Researcher: The target is a bacterial putative restriction endonuclease domain-containing protein.

Target sequence: MSPSFYHSAIMAVVASVINNLRRFRAFTELTIVIGDKDYTPDISVYPWKKVDYYSGDIIKMKELPLLAIEILSPTQGAQELFDKAKIYLQAGIQSVWIVQPLAHTISVLNHQETKHYHEGMIQDITGITLNIATIFDEDEDDDSASNI

Starting minibinder: NKRRRLREVVEEALEFLIRKGNYDIDFAFLLHYLENYLWRILREIADDDDDYDDRIDEQLELIKDYFRDMFGISDDDYDDFVDYLKELIRELQ

In silico complex, binder last:
Amino acid sequence: MSPSFYHSAIMAVVASVINNLRRFRAFTELTIVIGDKDYTPDISVYPWKKVDYYSGDIIKMKELPLLAIEILSPTQGAQELFDKAKIYLQAGIQSVWIVQPLAHTISVLNHQETKHYHEGMIQDITGITLNIATIFDEDEDDDSASNI
Amino acid sequence: NKRRRLREVVEEALEFLIRKGNYDIDFAFLLHYLENYLWRILREIADDDDDYDDRIDEQLELIKDYFRDMFGISDDDYDDFVDYLKELIRELQ
């Protein structure tokens, strides 16, 4: 899938915010192995770890992340990502986030529940907390809007 | 105040949907979702675009299964909701 302007911008911001929490390490476009299949979540989040550039590279990560984050492309159906999230959860990933750039929402899924956020603080079961407003650059003014 | 008018249109259409199917859903979330979704789509469409309705249809079709599977909204009720919403949006233009 080719990233759009919004998809790319949000990926960078989300990875940055999570990395700044210092307890976690976010990787973008990392291929992970689930069973006999490969998946490449937009963002995979692990407990903080140092990357050792002298130990040899990892092309396909066998260790599952704590959190997988998928960011919806504008041409992609939203339910497609929710179906993929079920695969991640069944594999043992603790939490999955579905980010919808146009709607400015994040859905947080785990084995117990699905929560949908459009504002406020996400408090994830992994221990990740962040304000959704920091992801979507919420400085747009309702009164100065475009052509509609 | 074009965005406020869009929010009012979305609110009216969403109220129609809820009454039609007697849905027990998070109204505040869906109102926010649809306002944001449509606002960003409509900002990219020129007012005089011959394909205006078709482009809105394409984008609303992308979230149909999400509404069904996540919120229990039937395909028929969703289609009626879309028809009503488009009529209200056209009145904004």

The structures and binding outcomes here are all predictions, with no affinity measurements behind them.

What happens with glutamate in place of both Leu42 and Tyr66 in the binder?

Modeller: The pair is predicted to bind much worse, with no reliable pose. Leu42 only grazes the target's Ile148, while Tyr66, on the binder's third helix, rests against target Ala78 and Phe82. A charge probably suits that nonpolar patch poorly, though either substitution could be responsible.

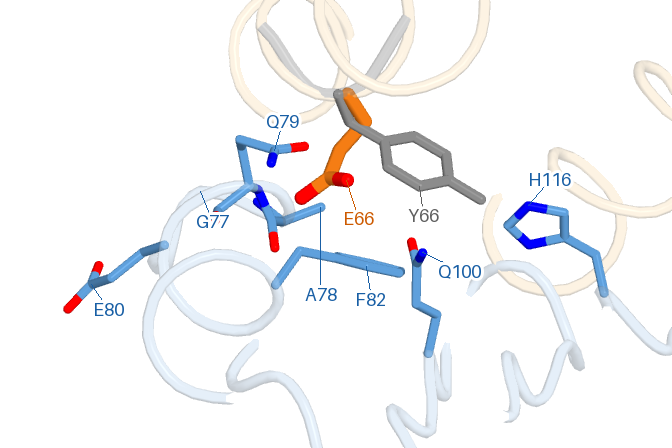
Glutamate in place of Tyr66, overlaid on the earlier pose near target Ala78 and Phe82, with the old side chain gray, the new one orange and target residues blue. The close-ups each come from a single predicted structure, whose polar contacts are dashed; the text counts only contacts that most of the models share.

Researcher: And serine in place of Asn1?

Modeller: Predicted affinity is essentially unchanged. Neither residue at this end of the binder makes lasting contact with the target, so the starting design stays.

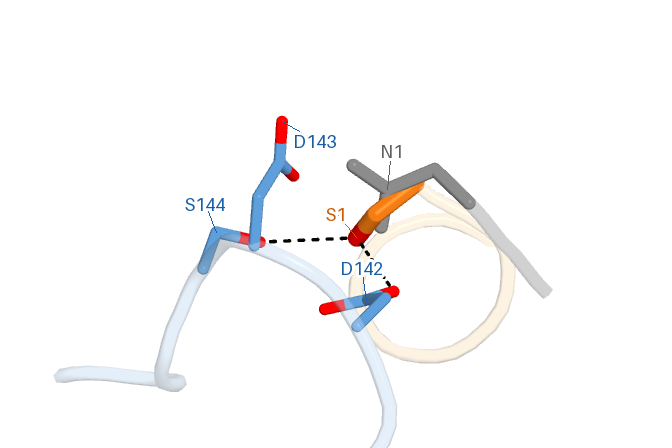
Serine in place of Asn1, with target Asp142, Asp143 and Ser144.

Researcher: What about asparagine in place of Arg40, on the second helix?

Modeller: It is predicted to strengthen binding and is carried forward. Asparagine keeps arginine's packing against target Leu102 and the hydrogen bond to its backbone, but gives up target His104, which binder Asn36 now touches. Binder Lys2 and Ile41 lose some packing. A short, neutral side chain may make that bond at less cost in flexibility.

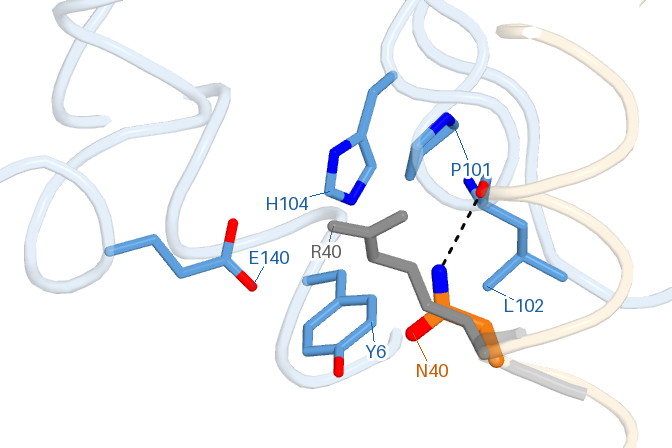
Asparagine in place of Arg40, with target Leu102 and His104.

Researcher: Lysine in place of Tyr33, with asparagine in place of Asp69?

Modeller: Predicted affinity falls sharply, and the binder has no dependable placement. Tyr33 hydrogen-bonds to target Gln100 and covers Ala103 and Thr105, while Asp69 lies against target Gln79. Losing the ring and its hydroxyl seems the likelier cause, but the two effects can't be separated.

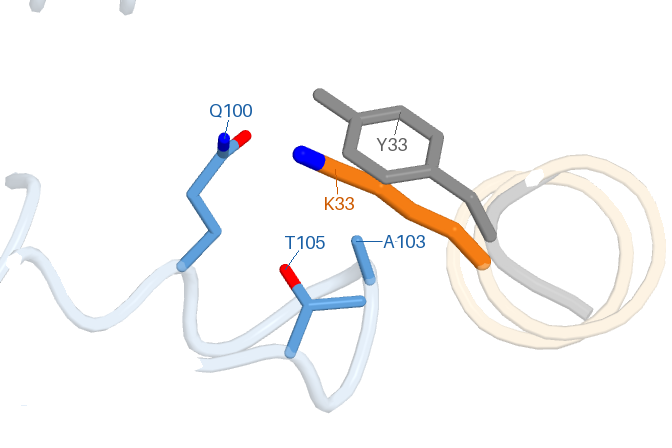
Lysine in place of Tyr33, overlaid on the earlier pose beside target Gln100, Ala103 and Thr105.

Researcher: How does phenylalanine in place of Tyr66 fare?

Modeller: It is predicted to bind better, and joins Asn40 in the best design so far. The ring still meets target Ala78 and Phe82 and now also touches His116. Only a hydroxyl is removed, which suggests that this largely nonpolar patch prefers a ring with no polar group to bury.

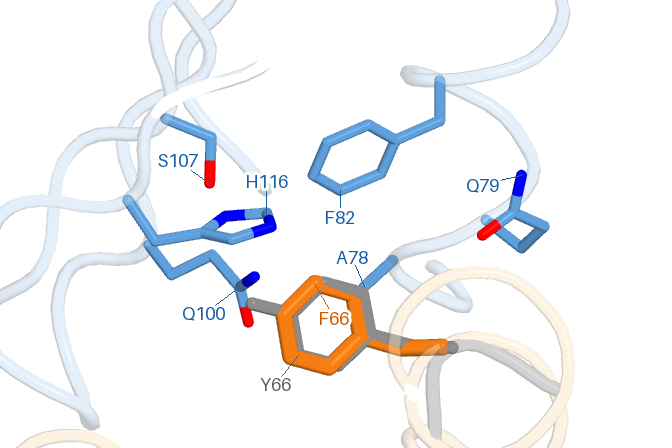
Phenylalanine in place of Tyr66, with target Ala78, Phe82 and His116.

Researcher: Lysine in place of Ala28, together with phenylalanine in place of Asn40?

Modeller: These are expected to reduce affinity and are dropped. Either residue at 28 only brushes target His118. Phe40 still leans on target Leu102 but cannot hydrogen-bond to its backbone, and binder Leu62 loses target Thr75. The missing bond is a plausible cause, though the lysine may contribute.

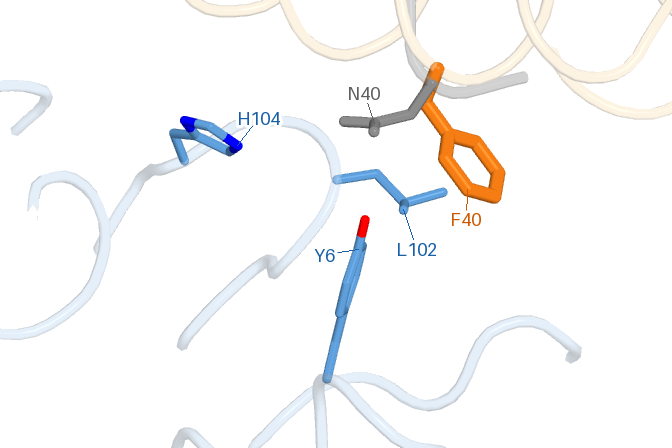
Phenylalanine in place of Asn40, with target Leu102 and His104.

Researcher: What does valine in place of Asn36 do?

Modeller: Predicted binding stays about level, so Asn36 remains. Both pack against target Ala103 and His104, suggesting the amide is dispensable. Binder His32 shifts its hydrogen bond from the backbone of target His104 to that of Ala103, and binder Phe66 loses target Ala78, at no evident cost.

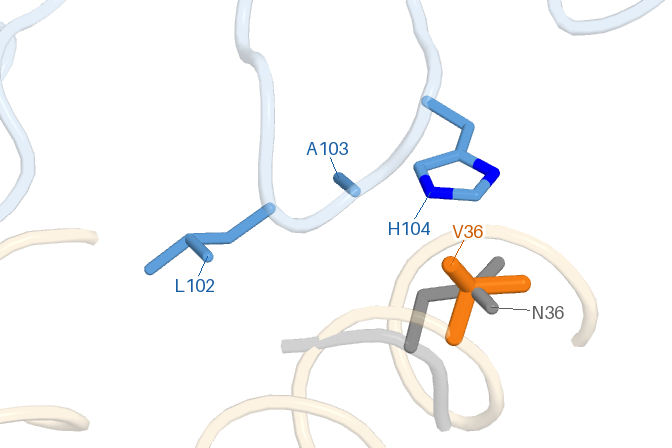
Valine in place of Asn36, with target Ala103 and His104.

Researcher: And arginine in place of Tyr37?

Modeller: That is predicted to weaken binding, so tyrosine stays. Arginine still touches target Leu102 and Ala103, but the backbone-to-backbone hydrogen bond with Leu102 disappears, as does binder Asn40's bond to that residue. A flexible, charged side chain may seat the second helix less well than a ring.

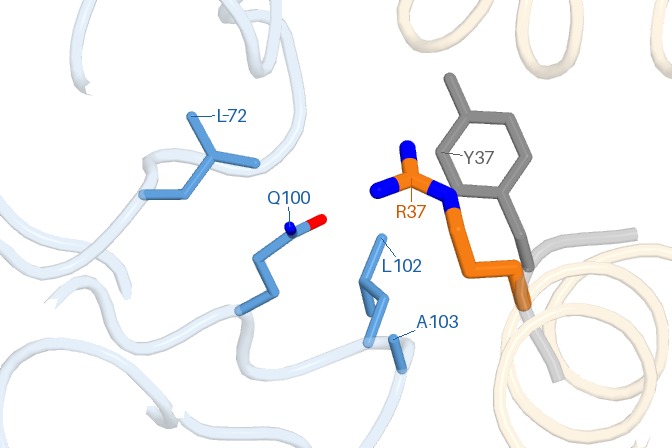
Arginine in place of Tyr37, with target Leu102 and Ala103.

Researcher: Lysine in place of Asn36, plus isoleucine in place of Leu62?

Modeller: The combination is predicted to bind worse and is set aside. Lys36 retains target Ala103 and His104, but binder Tyr37 and Asn40 each lose part of their hold on target Leu102. On the third helix, Leu62 lies along target Thr75 and Gly77, its backbone bonded to that of Ala78, whereas isoleucine merely skims Ala78. Branching near the backbone may fit this loop badly, although both sites are disturbed.

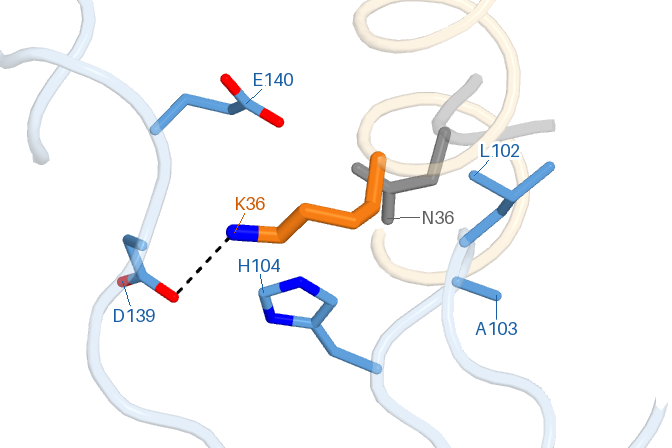
Lysine in place of Asn36, with target Ala103 and His104.

Researcher: What about isoleucine in place of Phe29 and threonine in place of Leu62?

Modeller: Predicted affinity drops steeply. Phe29, on the second helix, spans target Thr105, His116, Tyr117 and His118, while isoleucine reaches only the histidines. Thr62 hardly meets the target loop and lacks the backbone bond. Binder His32, Phe66 and Asp69 lose contacts too, so the smaller side chains probably loosen both helices. Neither is kept.

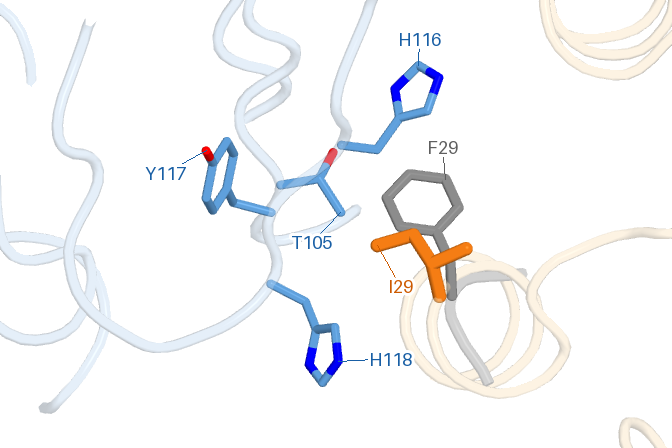
Isoleucine in place of Phe29, with target Thr105, His116, Tyr117 and His118.

Researcher: Leucine in place of Ala28?

Modeller: It makes no appreciable difference to predicted affinity and is not adopted. Like alanine, leucine only grazes target His118, so the extra bulk finds little to cover. Binder His32's bond to the target His104 backbone disappears without an apparent penalty.

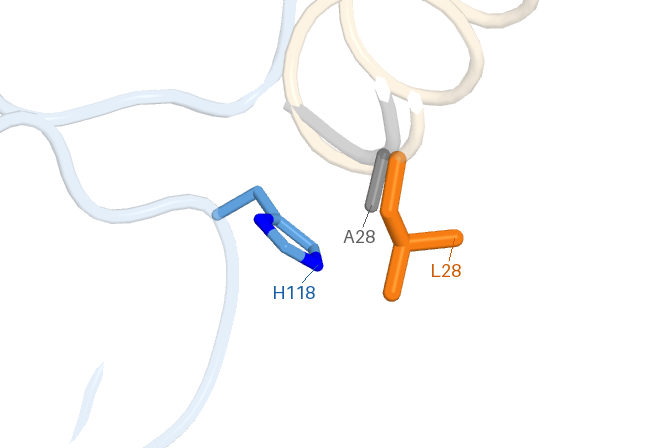
Leucine in place of Ala28, with target His118.

Researcher: And valine in place of Ile41?

Modeller: The binder is predicted to bind about equally well, and Ile41 stays. Its touch on target Leu102 is already marginal, so the shorter valine presumably gives up little by losing it.

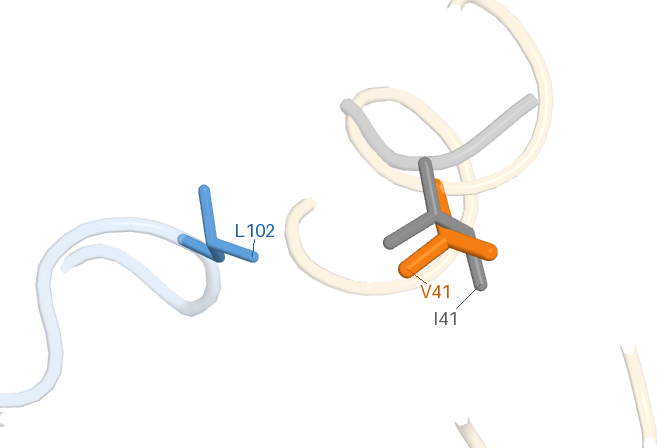
Valine in place of Ile41, with target Leu102.

Researcher: What comes of glutamine in place of Asp65?

Modeller: Predicted affinity holds steady, so the aspartate remains. Either residue lies against target Gln79 from the third helix, which suggests this contact doesn't need a negative charge.

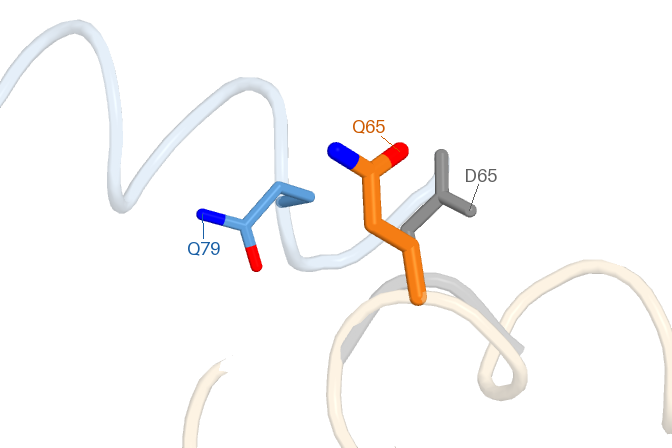
Glutamine in place of Asp65, with target Gln79.

Researcher: Histidine in place of Asp65, with tyrosine in place of Phe66?

Modeller: Together they are expected to reduce affinity and are discarded. His65 still meets target Gln79, and Tyr66 meets target Ala78, Phe82 and His116, so the contacts don't explain it. The result fits the earlier preference for a ring without a hydroxyl, though histidine may share the blame.

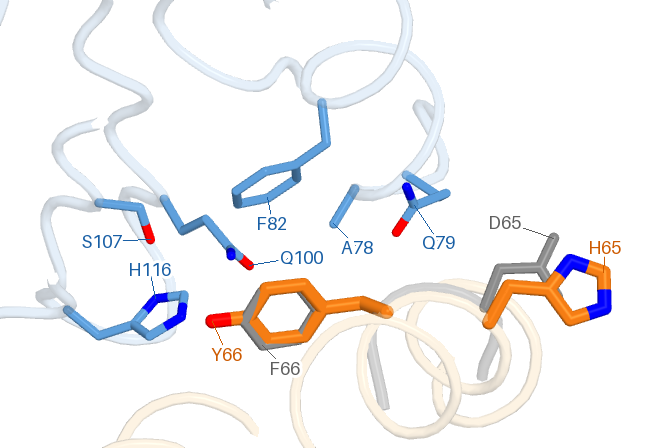
Tyrosine in place of Phe66 and histidine in place of Asp65, with target Gln79, Phe82 and His116.

Researcher: How about isoleucine in place of Phe66?

Modeller: It is predicted to weaken binding greatly, so Phe66 stays. Isoleucine keeps target Ala78 and Phe82 but misses His116. Binder Phe71 also loses His116, and Leu62 loses target Thr75. Being nonpolar is apparently not enough, as the site seems to need a ring's reach and flat face.

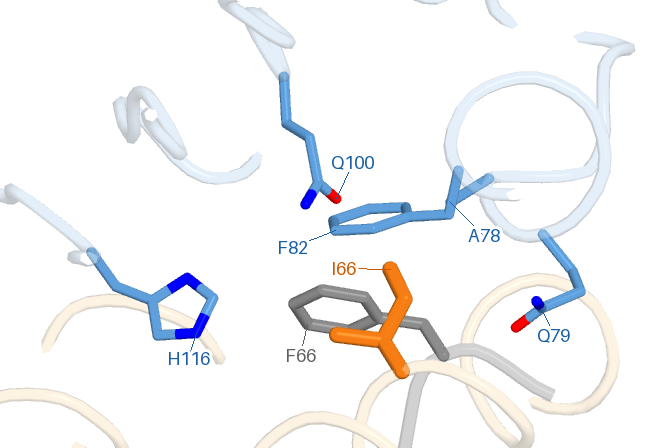
Isoleucine in place of Phe66, with target Ala78, Phe82 and His116.

Researcher: Phenylalanine in place of both Tyr37 and Leu62?

Modeller: Predicted affinity falls, and neither is retained. Phe37 preserves tyrosine's contacts, but Phe62 only skirts target Pro74, Gly77 and Ala78, without the backbone bond. Binder Phe66 loses Ala78, while Asp69 gains a hydrogen bond to target Gln79. That points toward a poor fit at 62, though no round changes that position alone.

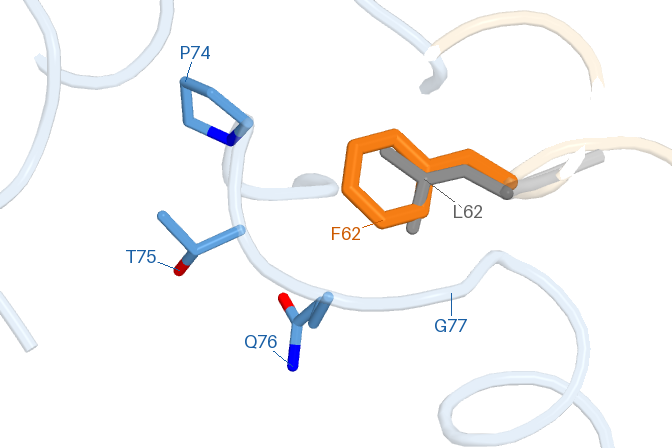
Phenylalanine in place of Leu62, with target Pro74, Thr75, Gln76 and Gly77.

Researcher: And leucine in place of His32?

Modeller: This is predicted to bind far worse, so histidine remains. Leucine still packs against target His118 but cannot hydrogen-bond to the His104 backbone. Binder Phe29 loses target Tyr117 and Phe66 loses Ala78, although Leu62 gains Gln76. Since the bond also vanishes harmlessly with Leu28, histidine's shape and polarity probably matter beyond that bond.

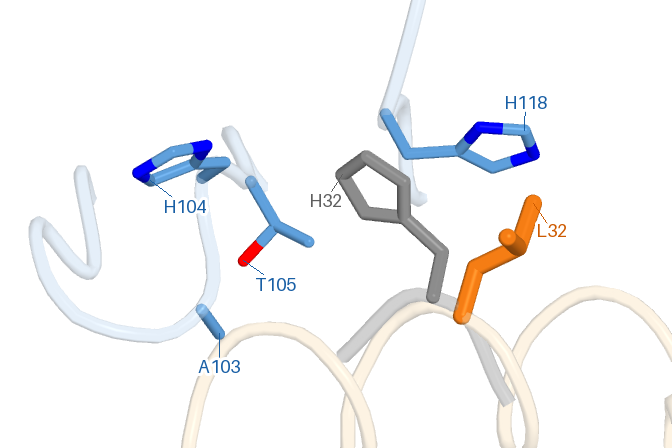
Leucine in place of His32, with target His104 and His118.

Researcher: What about tyrosine in place of Phe29, with methionine in place of Glu44?

Modeller: The pair is expected to enhance affinity, and both are kept. Tyr29 covers target Thr105, His116, Tyr117 and His118, just as phenylalanine does. Glu44 has no lasting target contact, whereas Met44, on the second helix, reaches target Leu102. That added nonpolar packing could explain the gain, but tyrosine's hydroxyl may also help.

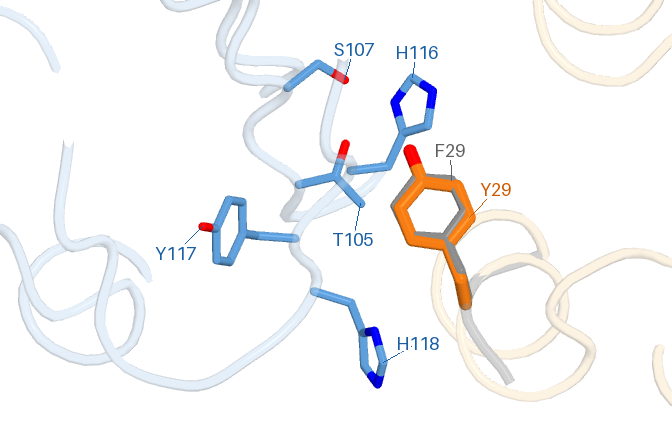
Tyrosine in place of Phe29, with target Thr105, His116, Tyr117 and His118.

Researcher: Which design is best overall?

Modeller: The one combining Tyr29, Asn40, Met44 and Phe66. It is predicted to bind far better than the starting design, with a confidently modelled interface.

Final sequence: NKRRRLREVVEEALEFLIRKGNYDIDFAYLLHYLENYLWNILRMIADDDDDYDDRIDEQLELIKDFFRDMFGISDDDYDDFVDYLKELIRELQ

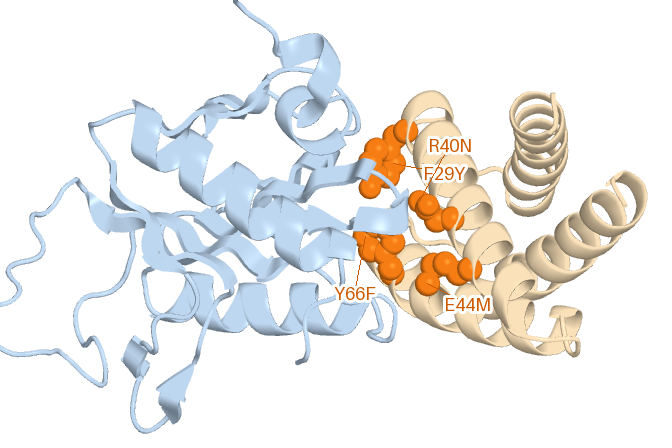
The final complex, with the target pale blue, the binder pale orange and the side chains that differ from the start as orange spheres.

Researcher: So what does this target want from a binder?

Modeller: The predictions favor two helices presenting rings and well-placed hydrogen bonds. On the binder's second helix, they favor an aromatic residue at 29 over target Thr105 and His116 to His118, histidine at 32 beside target His104, and tyrosine at 33 bonding to target Gln100. Around target Leu102, they favor a ring at 37, a short hydrogen-bond donor at 40 and possibly a nonpolar side chain at 44.

On the third helix, they favor leucine at 62 along the target's Thr75 to Gly77 loop, and phenylalanine at 66 against target Ala78, Phe82 and His116, supported by binder Met70 and Phe71. Binder positions 1, 28, 36, 41 and 65 each tolerate a modest change.

The predictions argue against replacing His32 or Phe66 with an aliphatic residue, putting arginine at 37 or restoring the hydroxyl at 66. Less certainly, since the evidence comes from paired substitutions, they also disfavor charges at 33 or 66, losing the ring at 29 or the donor at 40, and changing leucine's shape at 62.